Engineer: This site mixes polar and aromatic side chains with arginines and a loop rich in glycine and proline. How does a helical minibinder cover such a surface without burying polar groups unpaired? The target is a fungal tyrosinase copper-binding domain-containing protein.

Target sequence: MHLCNILLIAGFTAARVLPRQEATKCTNPVKRVEFRTLDNVARKQYTDAVKCLTTKPSMLGLSTTLYDDFVYVHTQLNTEIHYVAQFLPWHRYFVNLYEKQLNGCGYTGPMVEWKCLTDGPFKDIRSAYVLTEYAPHCLSRDFFDGTSRPGTMRSSAYTPEAIATINALDTFVEFEFELENRPHGSIHSAVGGKMGDMGPSSSPNEPLFFLHHAQVDRLWWLWQQGNPSVRNTEYAGKREITPGAGGRPLPPGEVAPVDPPAALTDVMPFMKLADDLPVSAIMTTENDLLCYTY

Starting binder: MSYKEYLQKLVEFIEFANGLRIYLEDLYDEIKEENGEVSDEAYEKLREEFKEALLELGEEYGLELSDDMIQYHMDLFDKIRKR

A model of the two together, with the target as the first chain:
């Protein structure tokens, strides 16, 4: 017997034996839902909580708001969290951090996602007015093409058929690439364009951002459920963007950085919005940090 | 501009270039649905439109696009002929 085991058993619930008890950290996972399935009370609680975040002081010691802390972190980390392997796990946890702040602002419902497939147009858009100036743009055509081409918002990248094609991909590397470069990219450009907030690194200025990334996380979760014994720990790709590779420009006089392979032990930064954590900590949605399903 | 600032513009460029490619892939699919096929002439016009739009996008972000960089994006677009 270890000395710690003896000391910890003295209370019938010694710390060393707590992992054996029924109290796993995730016992009642919350089912995340599509925003438009919420009733009017829950929708108002959600939008009021988003507004509440814009009135709270920064937790990062900035002169701006708690809402702006999310924008700040995403902007500062833009090149570490996009077009690299940690795109999926980083945003999974980022949305969970946002959900926790909404809880602190009185929203007790599940985190919500936004399907941008067929909007059923007018009624539900009005009830999400904070999001409506930004959200009607599942159908918005003017933002992407307002400068050089007729604006159309294309939904082909996130139709049920396009999603089924991406979900049929066998490896994390293929899945992450297509998810980031097709459904993810098309929603950002369809909503953001040159005139919206969704396209640039400051895209969390658009509250729809978090609903979009909940949808991205849902697609990853669904892909994982197709073969969970393998996919719940499947993680590969690149840790870093490599300028000058794959059609990416290299600034004059710069040397391409080392392009190390991604690993589950890689540490994801959160800049005091939360503690940094390894990718392995959030590969599932039911663990000691996360407790939800779709 | 600084290296960090350059990388931020690079990420934004990739994001918009992906959206532009998907937009033109949708036009390709509309032509195919309406006509039963996409002629080589119609396809080459879509390719020219994509190339022109990529150059405009690079100019907006202050990024110089080499022929190899443009070809990378054109190769991604050309995959539509294989599906």
């Amino acid at each position: 017997m270890h000395l710690c085991n003896i000391l910890l058993i003295a209370g019938f619930t010694a710390a060393r034996v707590l992992p054996r008890q029924e109290a796993t950290k995730c016992t009642n996972p919350v089912k995340r839902v599509e925003f438009r399935t919420l009733d009017n009370v829950a929708r108002k609680q959600y939008t009021d909580a988003v507004k509440c975040l814009t009135t709270k002081p920064s937790m990062l010691g900035l002169s701006t708001t708690l809402y702006d802390d999310f924008v700040y972190v995403h902007t500062q980390l833009n090149t570490e969290i996009h077009y690299v392997a940690q795109f999926l796990p980083w945003h999974r946890y980022f949305v969970n951090l946002y959900e926790k702040q909404l809880n602190g602002c009185g929203y007790t419902g599940p985190m919500v996602e936004w399907k941008c497939l067929t909007d059923g147009p007018f009624k539900d858009i009005r009830s999400a007015y904070v999001l409506t100036e930004y959200a009607p743009h599942c159908l918005s055509r003017d933002f992407f093409d307002g400068t050089s081409r007729p604006g159309t918002m294309r939904s082909s990248a996130y139709t049920p058929e396009a999603i089924a094609t991406i979900n049929a991909l066998d490896t994390f590397v293929e899945f992450e690439f297509e998810l980031e470069n097709r459904p993810h990219g098309s929603i950002h450009s369809a909503v953001g364009g040159k005139m919206g907030d969704m396209g640039p690194s400051s895209s969390p200025n658009e509250p729809l951002f978090f609903l979009h990334h909940a949808q991205v996380d849902r697609l990853w979760w669904l892909w994982q459920q197709g073969n969970p014994s393998v996919r719940n720990t499947e993680y590969a790709g690149k840790r870093e963007i490599t300028p000058g590779a794959g059609g990416r420009p290299l600034p004059p006089g710069e040397v391409a950085p080392v392009d190390p392979p991604a690993a589950l032990t890689d540490v994801m930064p959160f800049m005091k919005l939360a503690d940094d954590l390894p990718v392995s900590a959030i590969m599932t949605t039911e663990n000691d940090l996360l407790c939800y399903t779709y | 501009m600084s290296y960090k600032e350059y990388l931020q513009k690079l990420v934004e460029f990739i994001e918009f270039a992906n959206g532009l490619r998907i937009y033109l892939e949708d036009l390709y699919d509309e032509i195919k649905e309406e006509n039963g096929e996409v002629s080589d002439e119609a396809y080459e016009k879509l390719r020219e439109e994509f190339k022109e739009a990529l150059l405009e996008l690079g100019e907006e972000y202050g990024l110089e696009l080499s022929d190899d960089m443009i070809q990378y994006h054109m190769d991604l677009f050309d995959k539509i002929r294989k599906r």

Analyst: Every structure and outcome here comes from computation, not an assay. Each mutant is compared with the incumbent, the best design so far.

Engineer: The binder's Leu10, in helix 1, rests against target Arg248. Is L10A harmful or helpful?

Analyst: Neither; it is predicted to be roughly neutral and is not kept. Alanine only grazes target Gly246 and Arg248, so the leucine's bulk seems dispensable in this pose.

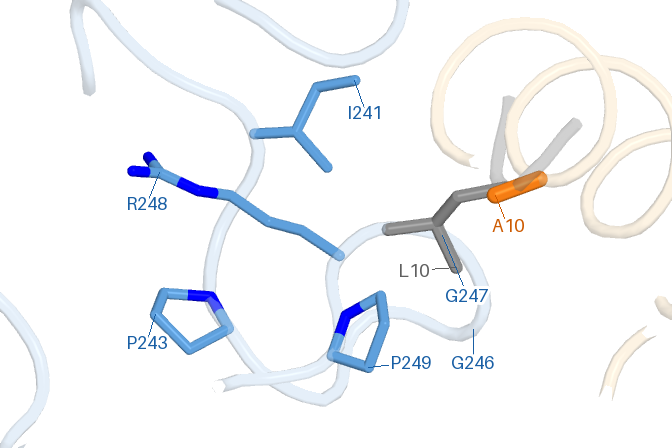
L10A near target Gly246 and Arg248, with the old side chain gray, the new one orange and target residues blue. These views use one predicted model apiece and draw its polar contacts as dashes; the text counts only contacts that most of the models share.

Engineer: Binder Phe16 lies on target Gly199. What happens with F16Y?

Analyst: Predicted binding stays level, so the incumbent stands. Tyrosine meets target Met195 and hydrogen-bonds to the Met198 backbone, perhaps just replacing bonds to water.

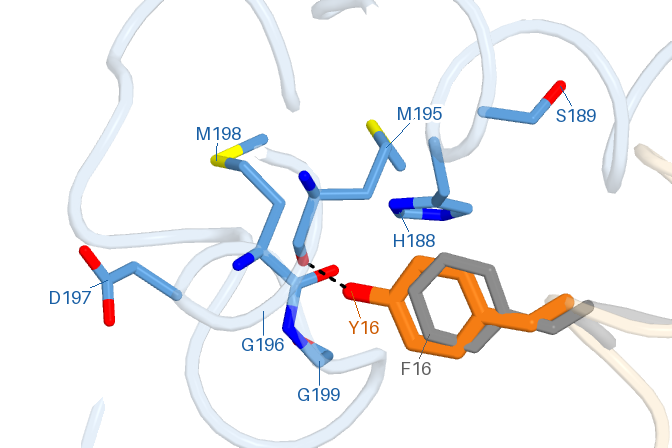
F16Y with target Met195, Met198 and Gly199.

Engineer: Binder His73, in helix 3, has no steady target contact. True or false: H73W binds less tightly than the incumbent.

Analyst: False; it is predicted to bind more tightly and becomes the incumbent. Tryptophan brushes target Gly247, and binder Ala53 reaches target Phe144. A broad ring may suit glycine's exposed backbone, but such light contact explains little.

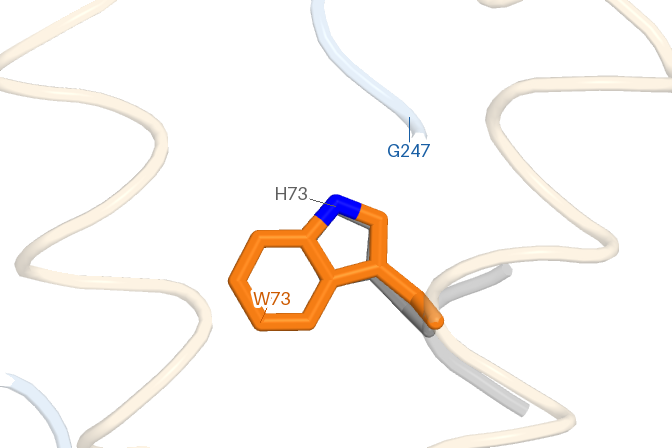
H73W beside target Gly247.

Engineer: In the same helix, Leu76 packs against target Phe177. Does L76K hurt or help?

Analyst: It hurts badly in the prediction and is dropped. Lysine still reaches Phe177, but the pose shifts and binder Arg21 loses its bond to the target's Asn181 backbone. A charge probably sits poorly in this hydrophobic contact.

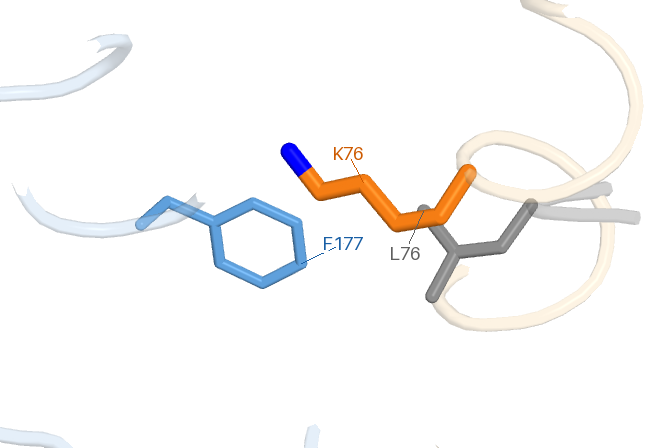
L76K beside target Phe177.

Engineer: The binder's terminal Arg83 sits near a like charge, target Arg182. What does R83E do?

Analyst: Computed binding hardly changes, and the incumbent stays. Glutamate finds no steady partner. A chain end may be too mobile for the repulsion to matter.

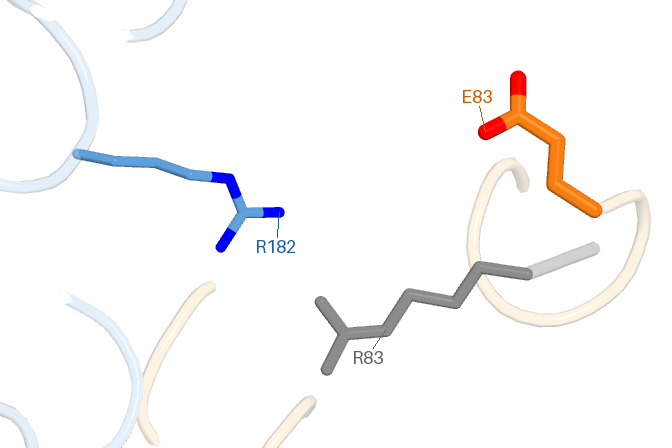
R83E with target Arg182.

Engineer: Glu64, in a binder loop, grazes target Pro249. True or false: E64I weakens binding.

Analyst: False; predicted binding is roughly equal, and the mutant is set aside. Isoleucine makes no lasting contact, so its hydrophobic surface apparently goes unused.

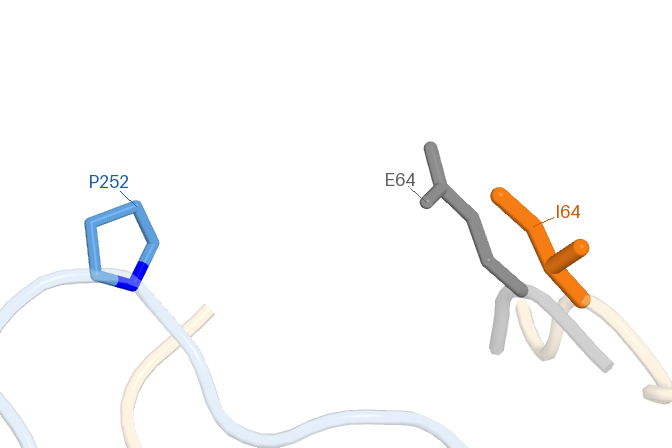
E64I near target Pro252.

Engineer: In helix 1, Glu15 hydrogen-bonds to target His188 and Asn18 to target Asn181. Ile22 touches target Arg182, while Asp26 contacts target Arg154 and Ser156. Is E15G/N18Y/I22T/D26N harmful or helpful?

Analyst: Harmful, by the prediction, so it is discarded. Gly15 bonds to target Tyr83, Thr22 to Ser186, and Asn26 to the Arg154 and Ser156 backbones. Tyr18 packs on Asn181 without the hydrogen bond. Losing that bond, removing an acid near Arg154 or loosening the helix with glycine could each contribute.

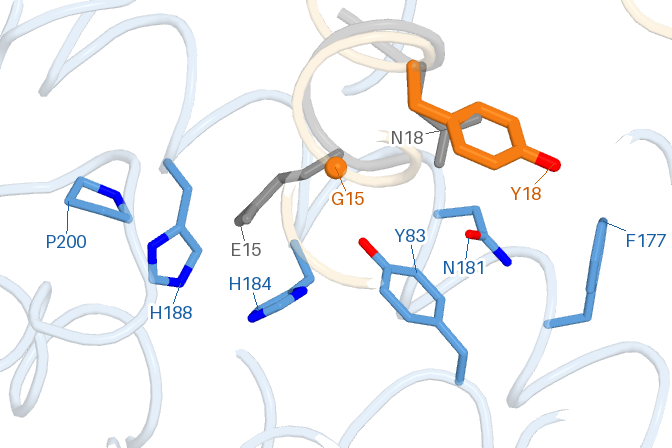
E15G and N18Y with target Tyr83, Asn181 and His188.

Engineer: Binder Ile14 packs on target Tyr83, Phe16 grazes target Ser189, Glu33 has no steady partner, and Met69 covers target Gly247 through Pro249. What happens with I14H/F16K/E33R/M69D?

Analyst: Modelled binding improves, and all four carry forward. The pose shifts. His14 keeps Tyr83 and adds a hydrogen bond to target Asn181, Asp69 lies against target Pro243 and Gly244, and Lys16 and Arg33 make no steady contact. Histidine plausibly suits a spot both aromatic and polar, but its share is not isolated.

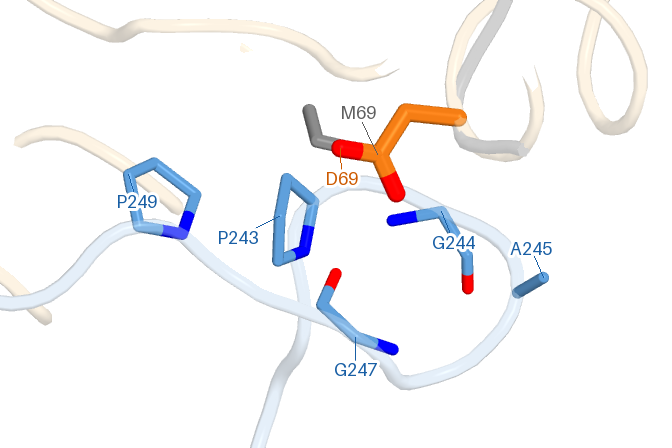
M69D near target Pro243, Gly244 and Gly247, with the old binder laid onto the new pose.

Engineer: Binder Val11 nestles against target Thr79 and Tyr83, and Asp69 against Pro243 and Gly244. True or false: V11R/D69F binds less tightly.

Analyst: True, far less tightly in the prediction, and it is rejected. Arg11 bonds to target Asn78 and presses on His82, Tyr83 and Ile241. Phe69 only skims the target loop, where binder Leu10 and Tyr72 lose contacts. Arginine may crowd a space that fits valine, though this pair cannot establish that.

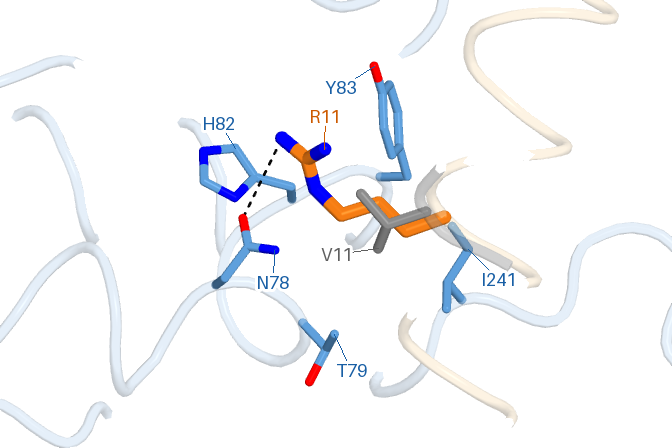
V11R among target Asn78, Thr79, His82, Tyr83 and Ile241.

Engineer: Binder Met1 grazes target Pro251, and Asp69 still meets Pro243 and Gly244. Does M1Q/D69F hurt or help?

Analyst: Neither, in the prediction, so the incumbent remains. The pose shifts, Gln1 has no steady contact, and Phe69 brushes target Gly247. Since D69F is tolerated here, V11R is the likelier cause of the previous loss.

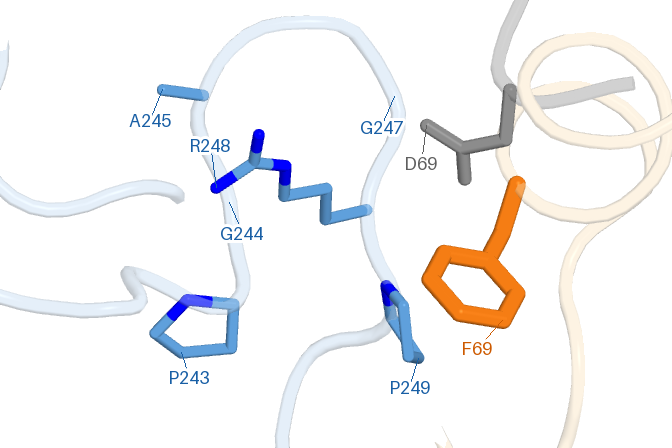
D69F near target Pro243, Gly244 and Gly247.

Engineer: Binder Gln8 touches target Thr79, and Ile22 touches target Arg154 and Arg182. What happens with Q8E/I22L?

Analyst: Binding is predicted to improve, giving a new incumbent. Glu8 keeps Thr79 and hydrogen-bonds to target Asn78, Leu22 keeps Arg182, and binder Lys4 gains a bond to the target's Gln76 backbone. Carboxylates are good acceptors and leucine favors helices, so either could help.

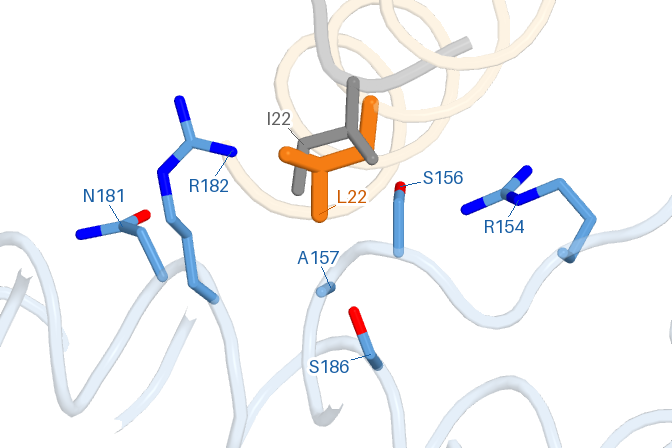
I22L with target Arg154 and Arg182.

Engineer: Binder Lys4 bonds to target Gln76 and Thr79, and Leu7 packs on Thr79. Leu10 covers target Ile241 through Pro243, while His14 meets Tyr83 and Asn181. True or false: K4L/L7N/L10Y/H14W binds less tightly.

Analyst: True; predicted binding weakens, and none is kept. Leu4 loses contact, Asn7 touches target Thr79 and Arg248, and Tyr10 lies on Ile241 and Gly247. Trp14 retains both partners and adds Ile241. The lysine's lost bonds may matter, as may crowding by two larger rings.

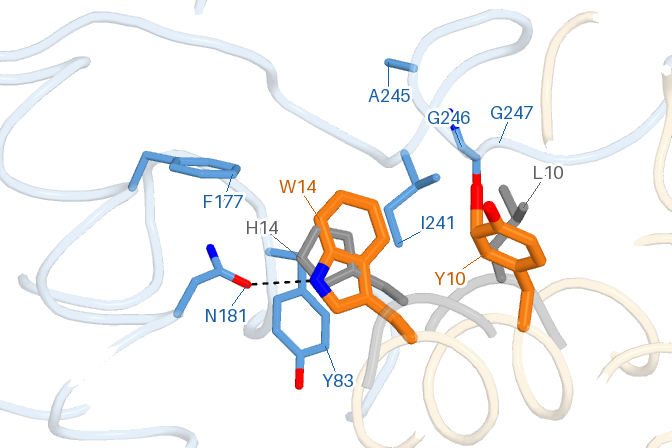
H14W and L10Y with target Tyr83, Asn181, Ile241 and Gly247.

Engineer: Binder Tyr3 packs against and hydrogen-bonds to target Glu240. Is Y3R harmful or helpful?

Analyst: Helpful in the prediction, and it takes over as incumbent. Arginine only grazes Glu240 and Ile241, while binder Tyr6 gains target Pro243 and binder Glu64 gains target Pro252. Charge attraction or a better-seated loop may be responsible, but no salt bridge appears.

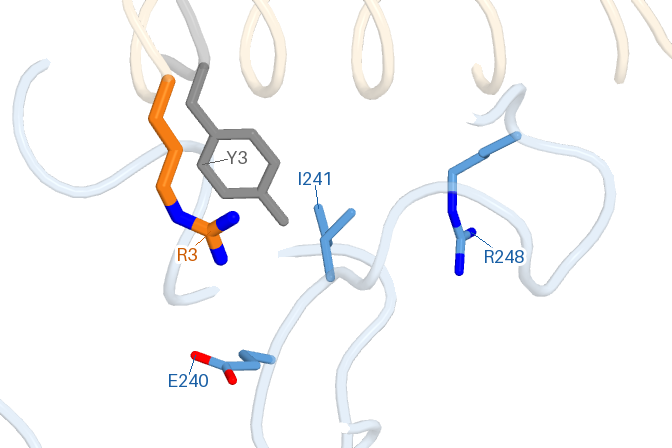
Y3R near target Glu240, Ile241 and Arg248.

Engineer: Binder Leu27 brushes target Arg154. What does L27D do?

Analyst: Predicted binding stays level, so leucine remains. Aspartate forms a salt bridge with target Arg149, which may only repay the cost of shedding water.

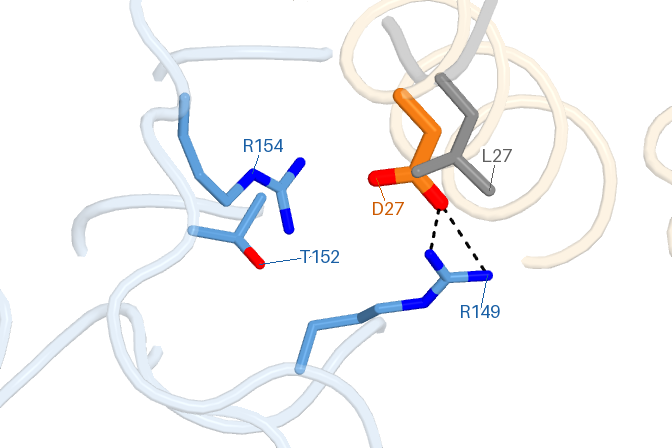
L27D with target Arg149 and Arg154.

Engineer: Binder His14 now packs on target Tyr83 and Arg248 and hydrogen-bonds to Asn181 and Arg248. True or false: H14F weakens binding.

Analyst: True, as modelled, and histidine stays. Phenylalanine keeps the packing and adds target Phe177 but loses both hydrogen bonds. This single substitution suggests that the ring's polar atoms matter.

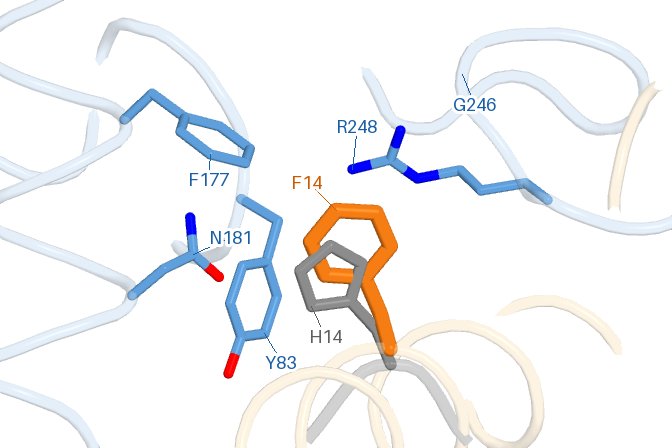
H14F among target Tyr83, Phe177, Asn181 and Arg248.

Engineer: Binder Leu10 packs on target Pro243 and Arg248, and Glu15 on target Tyr83. Does L10S/E15S hurt or help?

Analyst: It is predicted to hurt and is dropped. Both serines barely reach the target, and binder Tyr6 loses its hold on target Pro243 and Pro249. Lost packing or a weaker helix could explain it. L10A was tolerated, but in an earlier pose, so neither serine can be singled out.

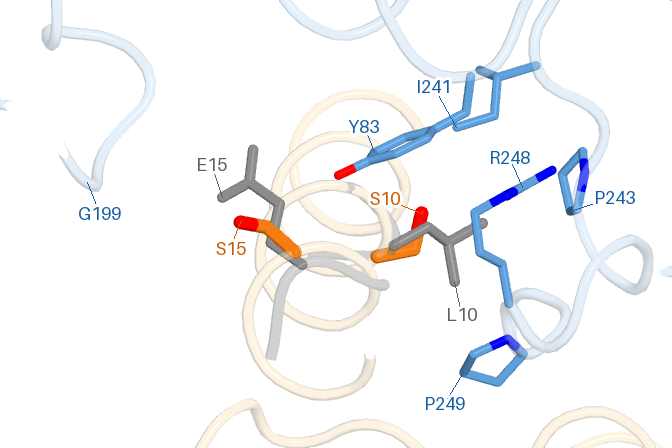
L10S and E15S with target Tyr83, Pro243 and Arg248.

Engineer: Which design is best overall?

Analyst: The one carrying Y3R/Q8E/I14H/F16K/I22L/E33R/M69D/H73W. It is predicted to bind far better than the start, with a confidently modelled interface.

Final binder: MSRKEYLEKLVEFHEKANGLRLYLEDLYDEIKRENGEVSDEAYEKLREEFKEALLELGEEYGLELSDDDIQYWMDLFDKIRKR

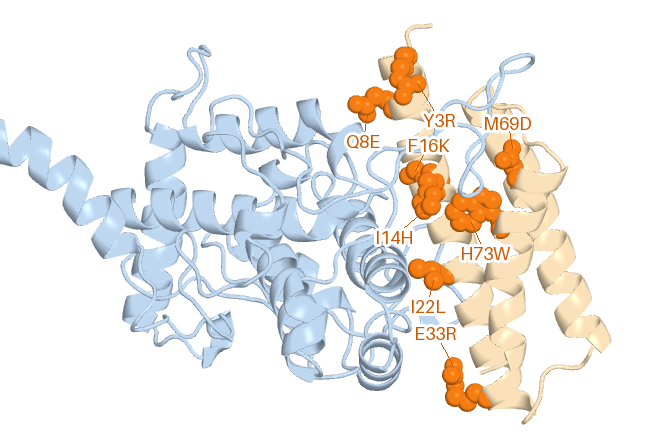
The final complex, target pale blue and binder pale orange, with side chains that differ from the start as orange spheres.

Engineer: What does this target want from a binder?

Analyst: The predictions favor a hydrophobic residue at binder position 76 against target Phe177, and a hydrogen-bonding ring, histidine, at 14 among target Tyr83, Asn181 and Arg248. They also favor arginine at 3 and tryptophan at 73, beside the target's glycine- and proline-rich loop.

On less direct evidence, they favor compact valine at 11 and leucines at 7, 10 and 22. Around these, binder Lys4, Glu8 and Asn18 hydrogen-bond to target Gln76, Asn78 and Asn181, while binder Glu25 and Asp26 pair with target Arg182 and Arg154.

They disfavor lysine at 76, phenylalanine at 14, probably arginine at 11, and shrinking 10 and 15 together. An extra hydrogen bond or salt bridge, as with F16Y or L27D, need not bring any predicted gain.